The target was the tail fiber assembly protein from Enterobacteriaceae.

Target sequence: MVVNIILWDGEDNGFAKDIDGELIAIPEDIQVGIGWSYDGEKFTSPPEPNKTKEQLIQEANLEKEGRINSANEYMNSKQWPGKAAIGRLKGEELAQYNLWLDYLDALEAVDTSTAPEIDWPQQPE

Starting antibody Fv, with heavy (HC) and light (LC) chains each numbered sequentially: VH: QVQLVQSGAEVKKPGASVKVSCKAFGYTFTDDSMHWVRQAPGQGLEWVGWIRPDNGRIRYAQKFQGRVTMTRDTSISTAYMELSRLRSDDTAVYYCARGEYYRAYVFDSWGQGTMVTVSS VL: DIQMTQSPSSVSASVGDRVTIACQASQYLHGYLNWYQQRPGKAPQLLIYKISNLESGVPSRFSGSGSGTDFTLTINSLQPEDFATYYCQQGSNLPLTFGGGTKLEIK

Co-folded model of the target and the binder:
């Protein structure tokens, strides 16, 4: 098991002799983390920890908040709320703003108790 | 070790129905979702729908709505997909795939596939 | 429906090469992007889930990156067993959709 990852220039100043374990060079272009397994040929990531139903619901609530925030950020980047408030939002842009508000309403209504298999509302095109 | 074993290849005429089975081994069948994905010869992957074995809840891709039925038998850990009013463009390999409860819509285990050929 | 566009549709490479495969979504995926490998005549196999998480048992030469709508699968130091077709898949919204695939061939 990988217990430590170090940056080493390969020069022996006594460091390698003090290590209790095997020192294995990681190729430059390969990701390896602490806790990974090694079979003498390849590294394998550890399995993900099991999650409770409560943790899955909490993650779904964070995802819901993230989708709501992304929708608001998009609408704000278009200045739609401000334009609507002063009567400057018209035509196709107004139609789009209404679709995005409907999307936001649908997001807020999502029941996260069905986590992790949630049927998220589709974002307007 | 998770394993999904599907029923054998089928040859059907246009207008017929086919029912493909997928038997699950090595995990609690009712814990996870079961998806169906098809692949026409030389083509990519197309999601057909999913079923939750614990309660029988289903969702179908709109393209298949009205022609596909997904069911399961929890006593033998088996999921089923039935496709009716077959057309030549339904010719494909049909896969079942497990969706783990903690990784939404990630297909970690796949059946070996069932070739369904629709020809006159 | 979320349209997934993969590029290139095919690529020729030699053992030892580094290859990148791109996947673009028609909408923001919120991190729900997975990668599968399909060897000829076999079922797809999960490589990477949620953009960058390597599935257990998958060699570390595979990696995923990207955000939003633009994603990349990278294979460092190609091996003979890596010559296969690769698919991206979005899990953000139903219906679940796949990219058109990228066939990786030996040069």
């Amino acid at each position: 098991m990988v217990v430590n990852i170090i940056l080493w220039d390969g020069e022996d100043n006594g460091f390698a002799k003090d290590i209790d374990g095997e020192l294995i060079a990681i190729p430059e272009d390969i990701q390896v983390g602490i806790g990974w397994s090694y079979d003498g040929e390849k590294f394998t990531s550890p399995p993900e920890p099991n999650k409770t139903k409560e943790q899955l619901i909490q993650e779904a609530n964070l995802e819901k908040e993230g989708r709501i925030n992304s929708a608001n950020e998009y609408m704000n980047s278009k200045q739609w709320p401000g334009k609507a408030a002063i009567g400057r939002l018209k035509g196709e842009e107004l139609a789009q703003y209404n679709l995005w508000l409907d999307y936001l309403d649908a997001l807020e209504a999502v029941d996260t108790s069905t986590a992790p298999e949630i049927d998220w509302p589709q974002q307007p095109e | 070790q998770v394993q999904l074993v599907q029923s054998g290849a089928e040859v059907k005429k246009p207008g017929a129905s086919v029912k493909v089975s997928c038997k699950a081994f090595g995990y609690t069948f009712t814990d996870d979702s079961m998806h169906w994905v098809r692949q026409a010869p030389g083509q990519g992957l197309e999601w057909v729908g999913w079923i939750r074995p614990d309660n029988g809840r289903i969702r179908y891709a709109q393209k298949f709505q009205g022609r596909v039925t997904m069911t399961r038998d929890t006593s033998i850990s088996t999921a089923y997909m039935e496709l009716s009013r077959l057309r030549s463009d339904d010719t494909a390999v049909y896969y079942c795939a497990r969706g783990e409860y903690y990784r939404a819509y990630v297909f970690d285990s796949w059946g070996q596939g069932t070739m369904v050929t629709v020809s006159s | 429906d979320i349209q997934m566009t993969q590029s290139p549709s095919s690529v020729s490479a030699s053992v030892g090469d580094r290859v990148t495969i791109a996947c673009q979504a028609s909408q923001y995926l919120h991190g729900y992007l997975n990668w599968y490998q399909q060897r000829p005549g076999k079922a797809p196999q999960l490589l990477i889930y949620k953009i960058s998480n390597l599935e257990s048992g998958v060699p570390s030469r595979f990696s995923g990156s990207g955000s939003g709508t633009d994603f990349t699968l990278t294979i460092n130091s190609l091996q003979p067993e890596d010559f296969a077709t690769y698919y991206c898949q979005q899990g953000s919204n139903l219906p679940l959709t796949f990219g058109g695939g990228t066939k990786l061939e030996i040069k």

All structures and outcomes here were computed rather than measured, and real binding may differ.

## Step 1: HC N55S

After HC N55S, predicted binding to the target was essentially unchanged. Neither Asn55 nor the smaller serine kept a steady contact with the target from this CDR-H2 position, so there was probably little to gain or lose. The starting design remained the current lead.

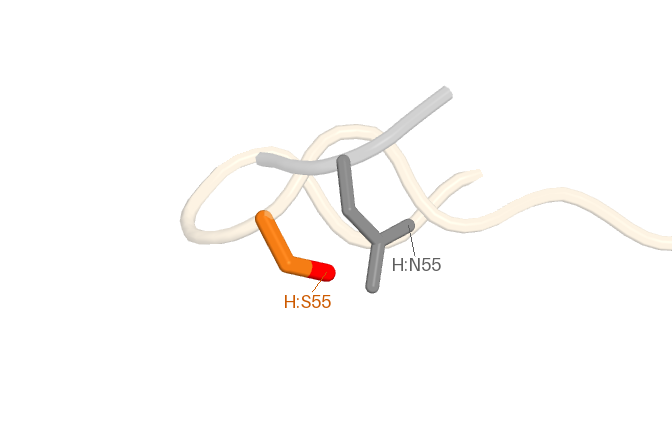
HC N55S, with the old side chain gray and the new one orange; target residues, blue in the other close-ups, were too distant to draw. Dashes in these pictures mark polar contacts in a single prediction; the description keeps to bonds found in a majority of the models.

## Step 2: LC S92Q

The LC S92Q variant's predicted affinity decreased, and it was set aside. Ser92 in CDR-L3 had hydrogen-bonded to target Arg67 through both backbone and side chain. The variant could not be placed reliably on the target. Glutamine is also polar, but may have been too long to reproduce serine's geometry.

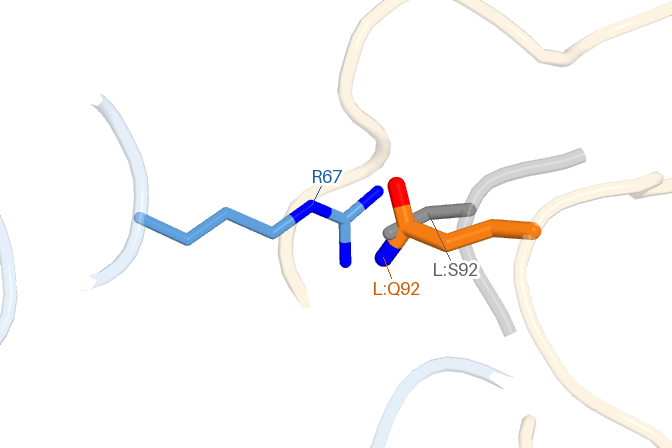
LC S92Q beside target Arg67.

## Step 3: LC S56V

As for LC S56V, modelled binding was about the same. Ser56 in CDR-L2 had only grazed target Thr44 and Ser45, and valine made no lasting contact, suggesting that this edge of the interface contributed little. The current lead kept serine.

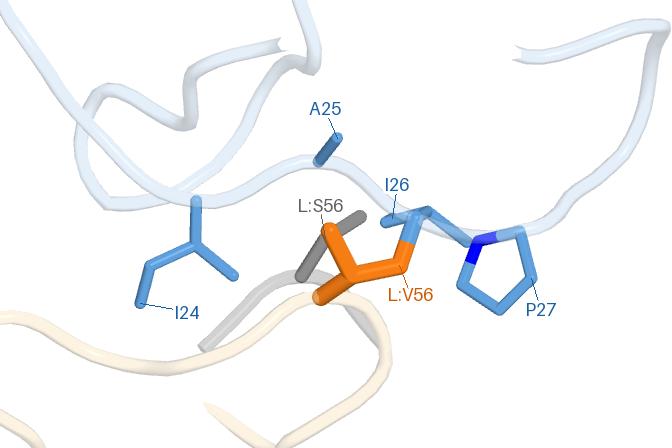
LC S56V with target Ile24, Ala25, Ile26 and Pro27, the old binder superimposed on the new pose.

## Step 4: HC Y105W

HC Y105W appeared to improve predicted binding. Tyr105 in CDR-H3 had rested against target Glu117 and hydrogen-bonded to the backbone of target Ile118. Tryptophan gave up that bond but stayed against Glu117, where its broader ring may have covered the glutamate's carbon stem well enough to outweigh the loss. This variant became the current lead.

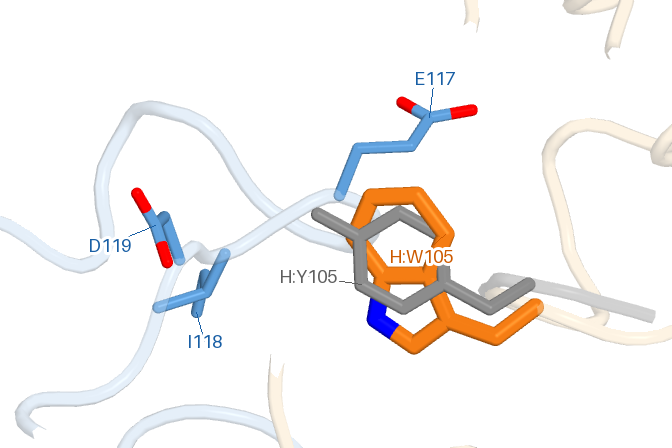
HC Y105W with target Glu117, Ile118 and Asp119.

## Step 5: LC L94R

Against the current lead, LC L94R lost heavily on computed binding and was dropped. Leu94 in CDR-L3 had lain against target Asp119. Arginine might seem a natural partner for that acid, yet no dependable complex emerged. HC Arg59 already formed a salt bridge with target Asp119, so another long, positive side chain may have crowded the site.

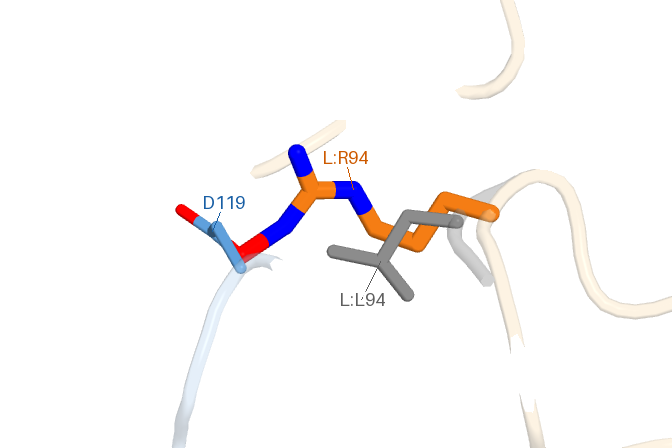
LC L94R beside target Asp119.

## Step 6: HC S33T

After HC S33T, predicted binding was sharply reduced. Ser33 in CDR-H1 had made only glancing contact with target Glu117, and the variant's placement was uncertain. Threonine adds just a methyl group, but with HC Arg52 and Trp105 also gathered around that glutamate, there may have been no room for it. Serine stayed.

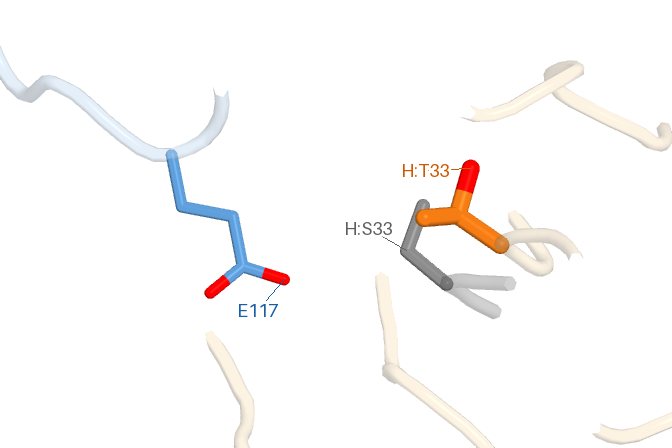
HC S33T beside target Glu117.

## Step 7: HC Y102T and LC S92R

With HC Y102T and LC S92R together, expected affinity decreased. HC Tyr102 in CDR-H3 had packed against target Glu48, whereas the smaller threonine merely brushed target Lys51 and Leu56.

LC Arg92 kept the backbone hydrogen bond to target Arg67, leaned against that residue and gained a salt bridge with target Glu63. However, it also brought positive charge close to Arg67, which lost its contact with LC His30. Either reduced packing or repulsion could have outweighed the new bridge, and the replacements' effects could not be separated. Neither was kept.

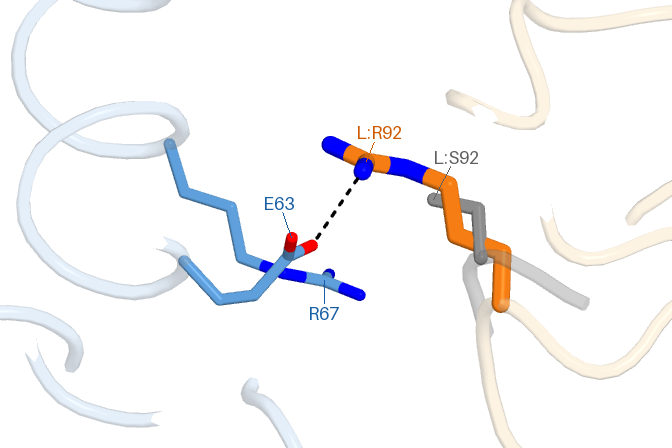
LC S92R with target Glu63 and Arg67.

## Step 8: HC Y102F

In the case of HC Y102F, modelled binding was largely unaffected. Without its hydroxyl, the ring traded contact with target Glu48 for contact with target Asn50, Lys51 and Leu56. This suggested that the hydroxyl was dispensable and that an aromatic ring had more than one acceptable resting place. The current lead retained tyrosine.

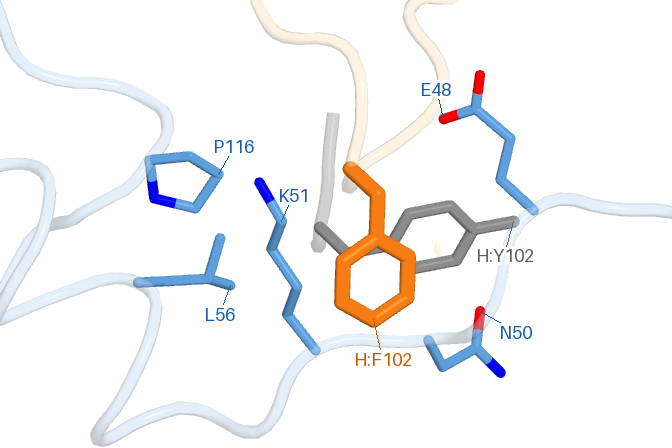
HC Y102F among target Glu48, Asn50, Lys51, Leu56 and Pro116.

## Step 9: LC Y49M and LC P95A

LC Y49M with LC P95A appeared to impair predicted binding severely, leaving no trustworthy arrangement of the complex. Framework Tyr49 had hydrogen-bonded to target Glu48, a role methionine cannot fill. LC Pro95 had no stable target contact, but its rigid ring may have shaped CDR-L3. Either loss could have been responsible, and both replacements were discarded.

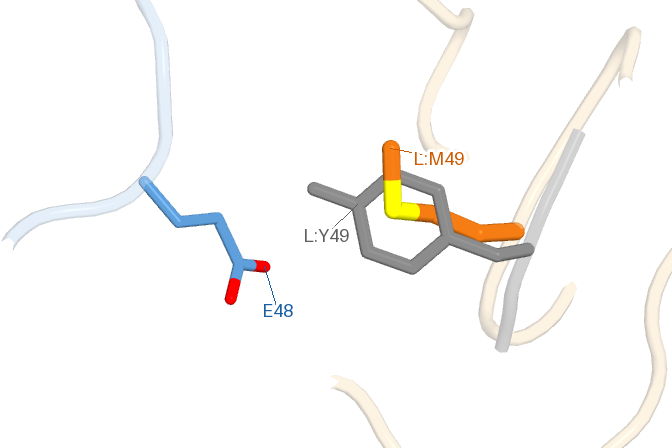
LC Y49M near target Glu48, the variant superimposed on the earlier design's pose.

## Step 10: LC S92L

Against the current lead, LC S92L lost by a wide margin on predicted binding, and its position on the target was unresolved. Leucine is bulkier than serine and has no side-chain group to hydrogen-bond with target Arg67. Together with the glutamine and arginine variants, this pointed to a need for a small polar residue. Ser92 was retained.

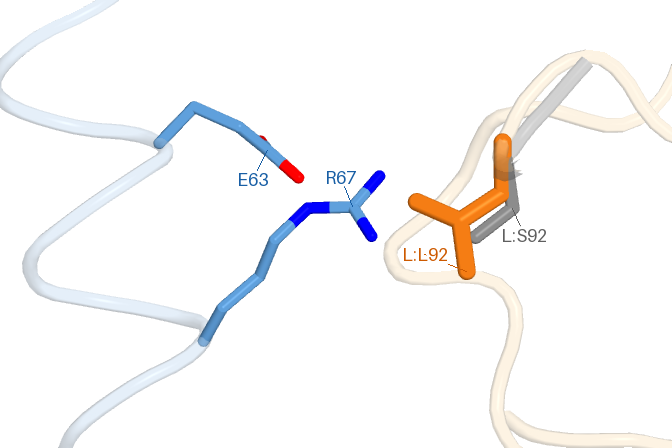
LC S92L with target Glu63 and Arg67, the variant superimposed on the earlier design's pose.

## Step 11: LC H30Y

After LC H30Y, computed binding improved. Both histidine and tyrosine at this CDR-L1 position lay against target Arg67, but tyrosine's larger, electron-rich ring may have suited the positive side chain better.

Contacts also shifted in CDR-H3. HC Tyr101 exchanged its hydrogen bond to the backbone of target Lys51 for bonds to target Lys53 and the Ala115 backbone, and settled against target Pro116. HC Tyr102 left target Glu48. The benefit may therefore have been partly indirect. The variant became the current lead.

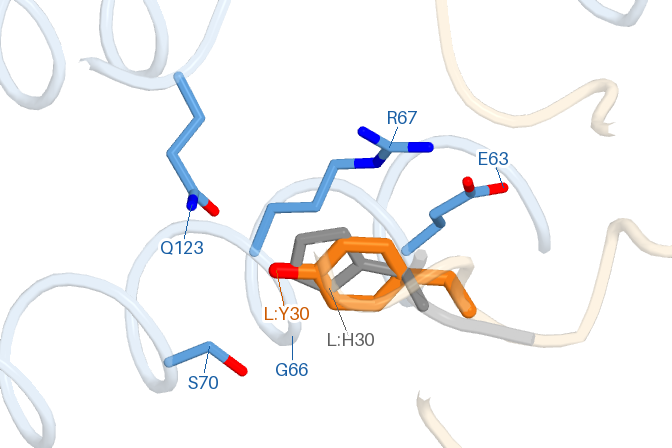
LC H30Y with target Glu63, Gly66, Arg67, Ser70 and Gln123.

## Step 12: HC W105Y

The HC W105Y variant's predicted affinity decreased greatly. Tyrosine still packed against target Glu117 and recovered its bond to the target Ile118 backbone, while LC Tyr49 gained a hydrogen bond to target Glu48. However, HC Tyr101 lost its bond to the target Ala115 backbone, and HC Tyr102 lost contact with target Asn50.

As in step 4, the larger ring seemed to matter more than tyrosine's hydrogen bond, perhaps because it also supported the rest of CDR-H3. Trp105 stayed.

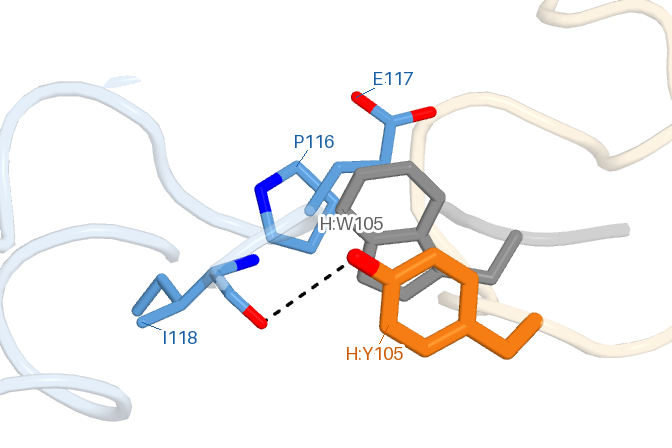
HC W105Y with target Pro116, Glu117 and Ile118.

## Step 13: LC N93W

With LC N93W, modelled binding suffered badly. Asn93 in CDR-L3 had hydrogen-bonded to target Arg67 and to the backbone of target Trp120 and Pro121. The variant gave no convincing bound structure. A compact amide can both donate and accept hydrogen bonds, while a bulky indole can only donate and probably did not fit. The replacement was rejected.

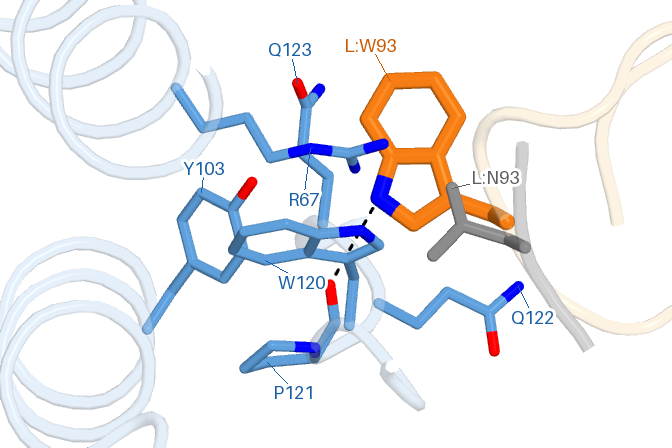
LC N93W with target Arg67, Tyr103 and Trp120 through Gln123.

## Step 14: HC N55D and LC Y30W

HC N55D with LC Y30W appeared to improve predicted binding. LC Tyr30 had rested on target Arg67, whereas tryptophan spread across Gly66, Arg67 and Ser70 of the target helix, where small residues leave space for a broad ring. HC Asp55, like asparagine, had no persistent target contact. The wider packing was the more evident explanation, but neither replacement was tested alone. Both entered the current lead.

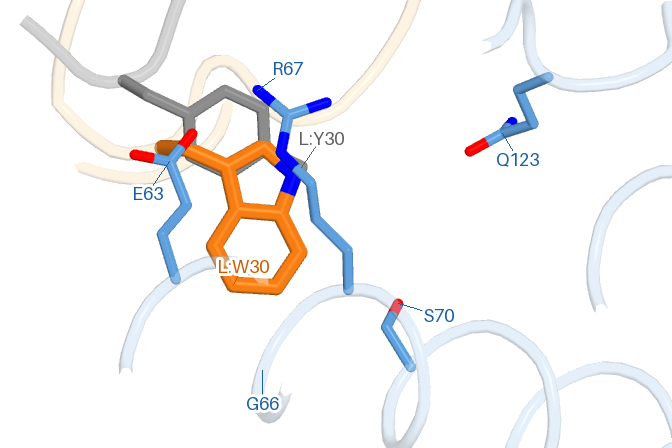
LC Y30W with target Glu63, Gly66, Arg67, Ser70 and Gln123.

## Step 15: LC W30Y and LC N93D

Against the current lead, LC W30Y with LC N93D lost heavily on expected binding. Tyr30 touched target Arg67 but no longer reached Gly66 or Ser70. LC Asp93 formed a salt bridge with target Arg67 but lost the bonds to the target Trp120 and Pro121 backbone, plausibly because a carboxylate cannot donate hydrogen bonds. A new hydrogen bond from LC Asp1 to target Gln122 did not compensate. Either replacement could have caused the decline, and neither was carried forward.

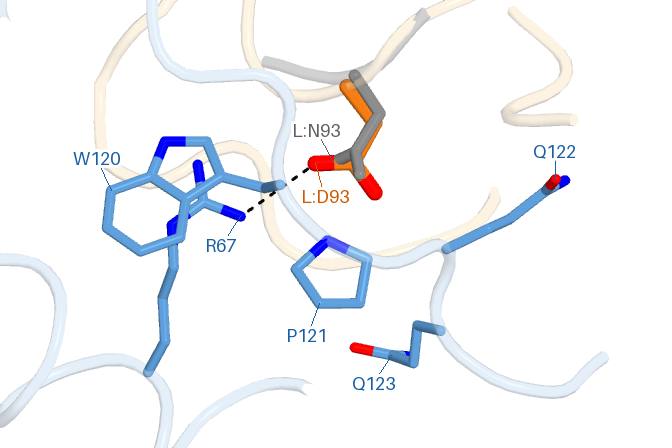
LC N93D with target Arg67 and Trp120 through Gln123.

## The final design

The best design overall came from step 14. It carried HC N55D, HC Y105W and LC H30W relative to the start, and was predicted to bind far better.

Final sequences: VH: QVQLVQSGAEVKKPGASVKVSCKAFGYTFTDDSMHWVRQAPGQGLEWVGWIRPDDGRIRYAQKFQGRVTMTRDTSISTAYMELSRLRSDDTAVYYCARGEYYRAWVFDSWGQGTMVTVSS VL: DIQMTQSPSSVSASVGDRVTIACQASQYLWGYLNWYQQRPGKAPQLLIYKISNLESGVPSRFSGSGSGTDFTLTINSLQPEDFATYYCQQGSNLPLTFGGGTKLEIK

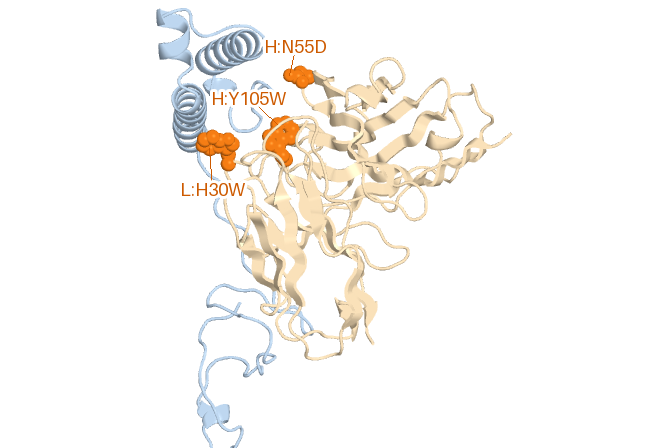
The whole final complex, with the target pale blue, the binder pale orange and side chains that differ from the start as orange spheres.

## What the predictions favored

Along the target loop from Ala115 to Asp119, the predictions favored aromatic packing flanked by complementary charges. HC Arg52 and Arg59 formed salt bridges with target Glu117 and Asp119, respectively, and HC Tyr101 and Ala104 covered target Pro116, although these binder positions were never varied. Target Glu117 was best served by tryptophan at HC 105 and a small serine at HC 33, which hydrogen-bonded to it in the final complex. Against target Asp119, LC 94 favored leucine over arginine.

Around the target helix bearing Arg67, the favored combination was a broad aromatic ring at LC 30, serine at LC 92 and asparagine at LC 93, whose amide also reached the target backbone. LC Tyr32 engaged nearby target Glu63. Elsewhere, HC 102 accepted tyrosine or phenylalanine, and HC 55 and LC 56 tolerated the replacements tried.

The predictions argued against adding bulk at HC 33, LC 92 or LC 93, and against replacing LC Tyr49 and Pro95 together. They also disfavored variants that gained a salt bridge or hydrogen bond while giving up broad aromatic contact.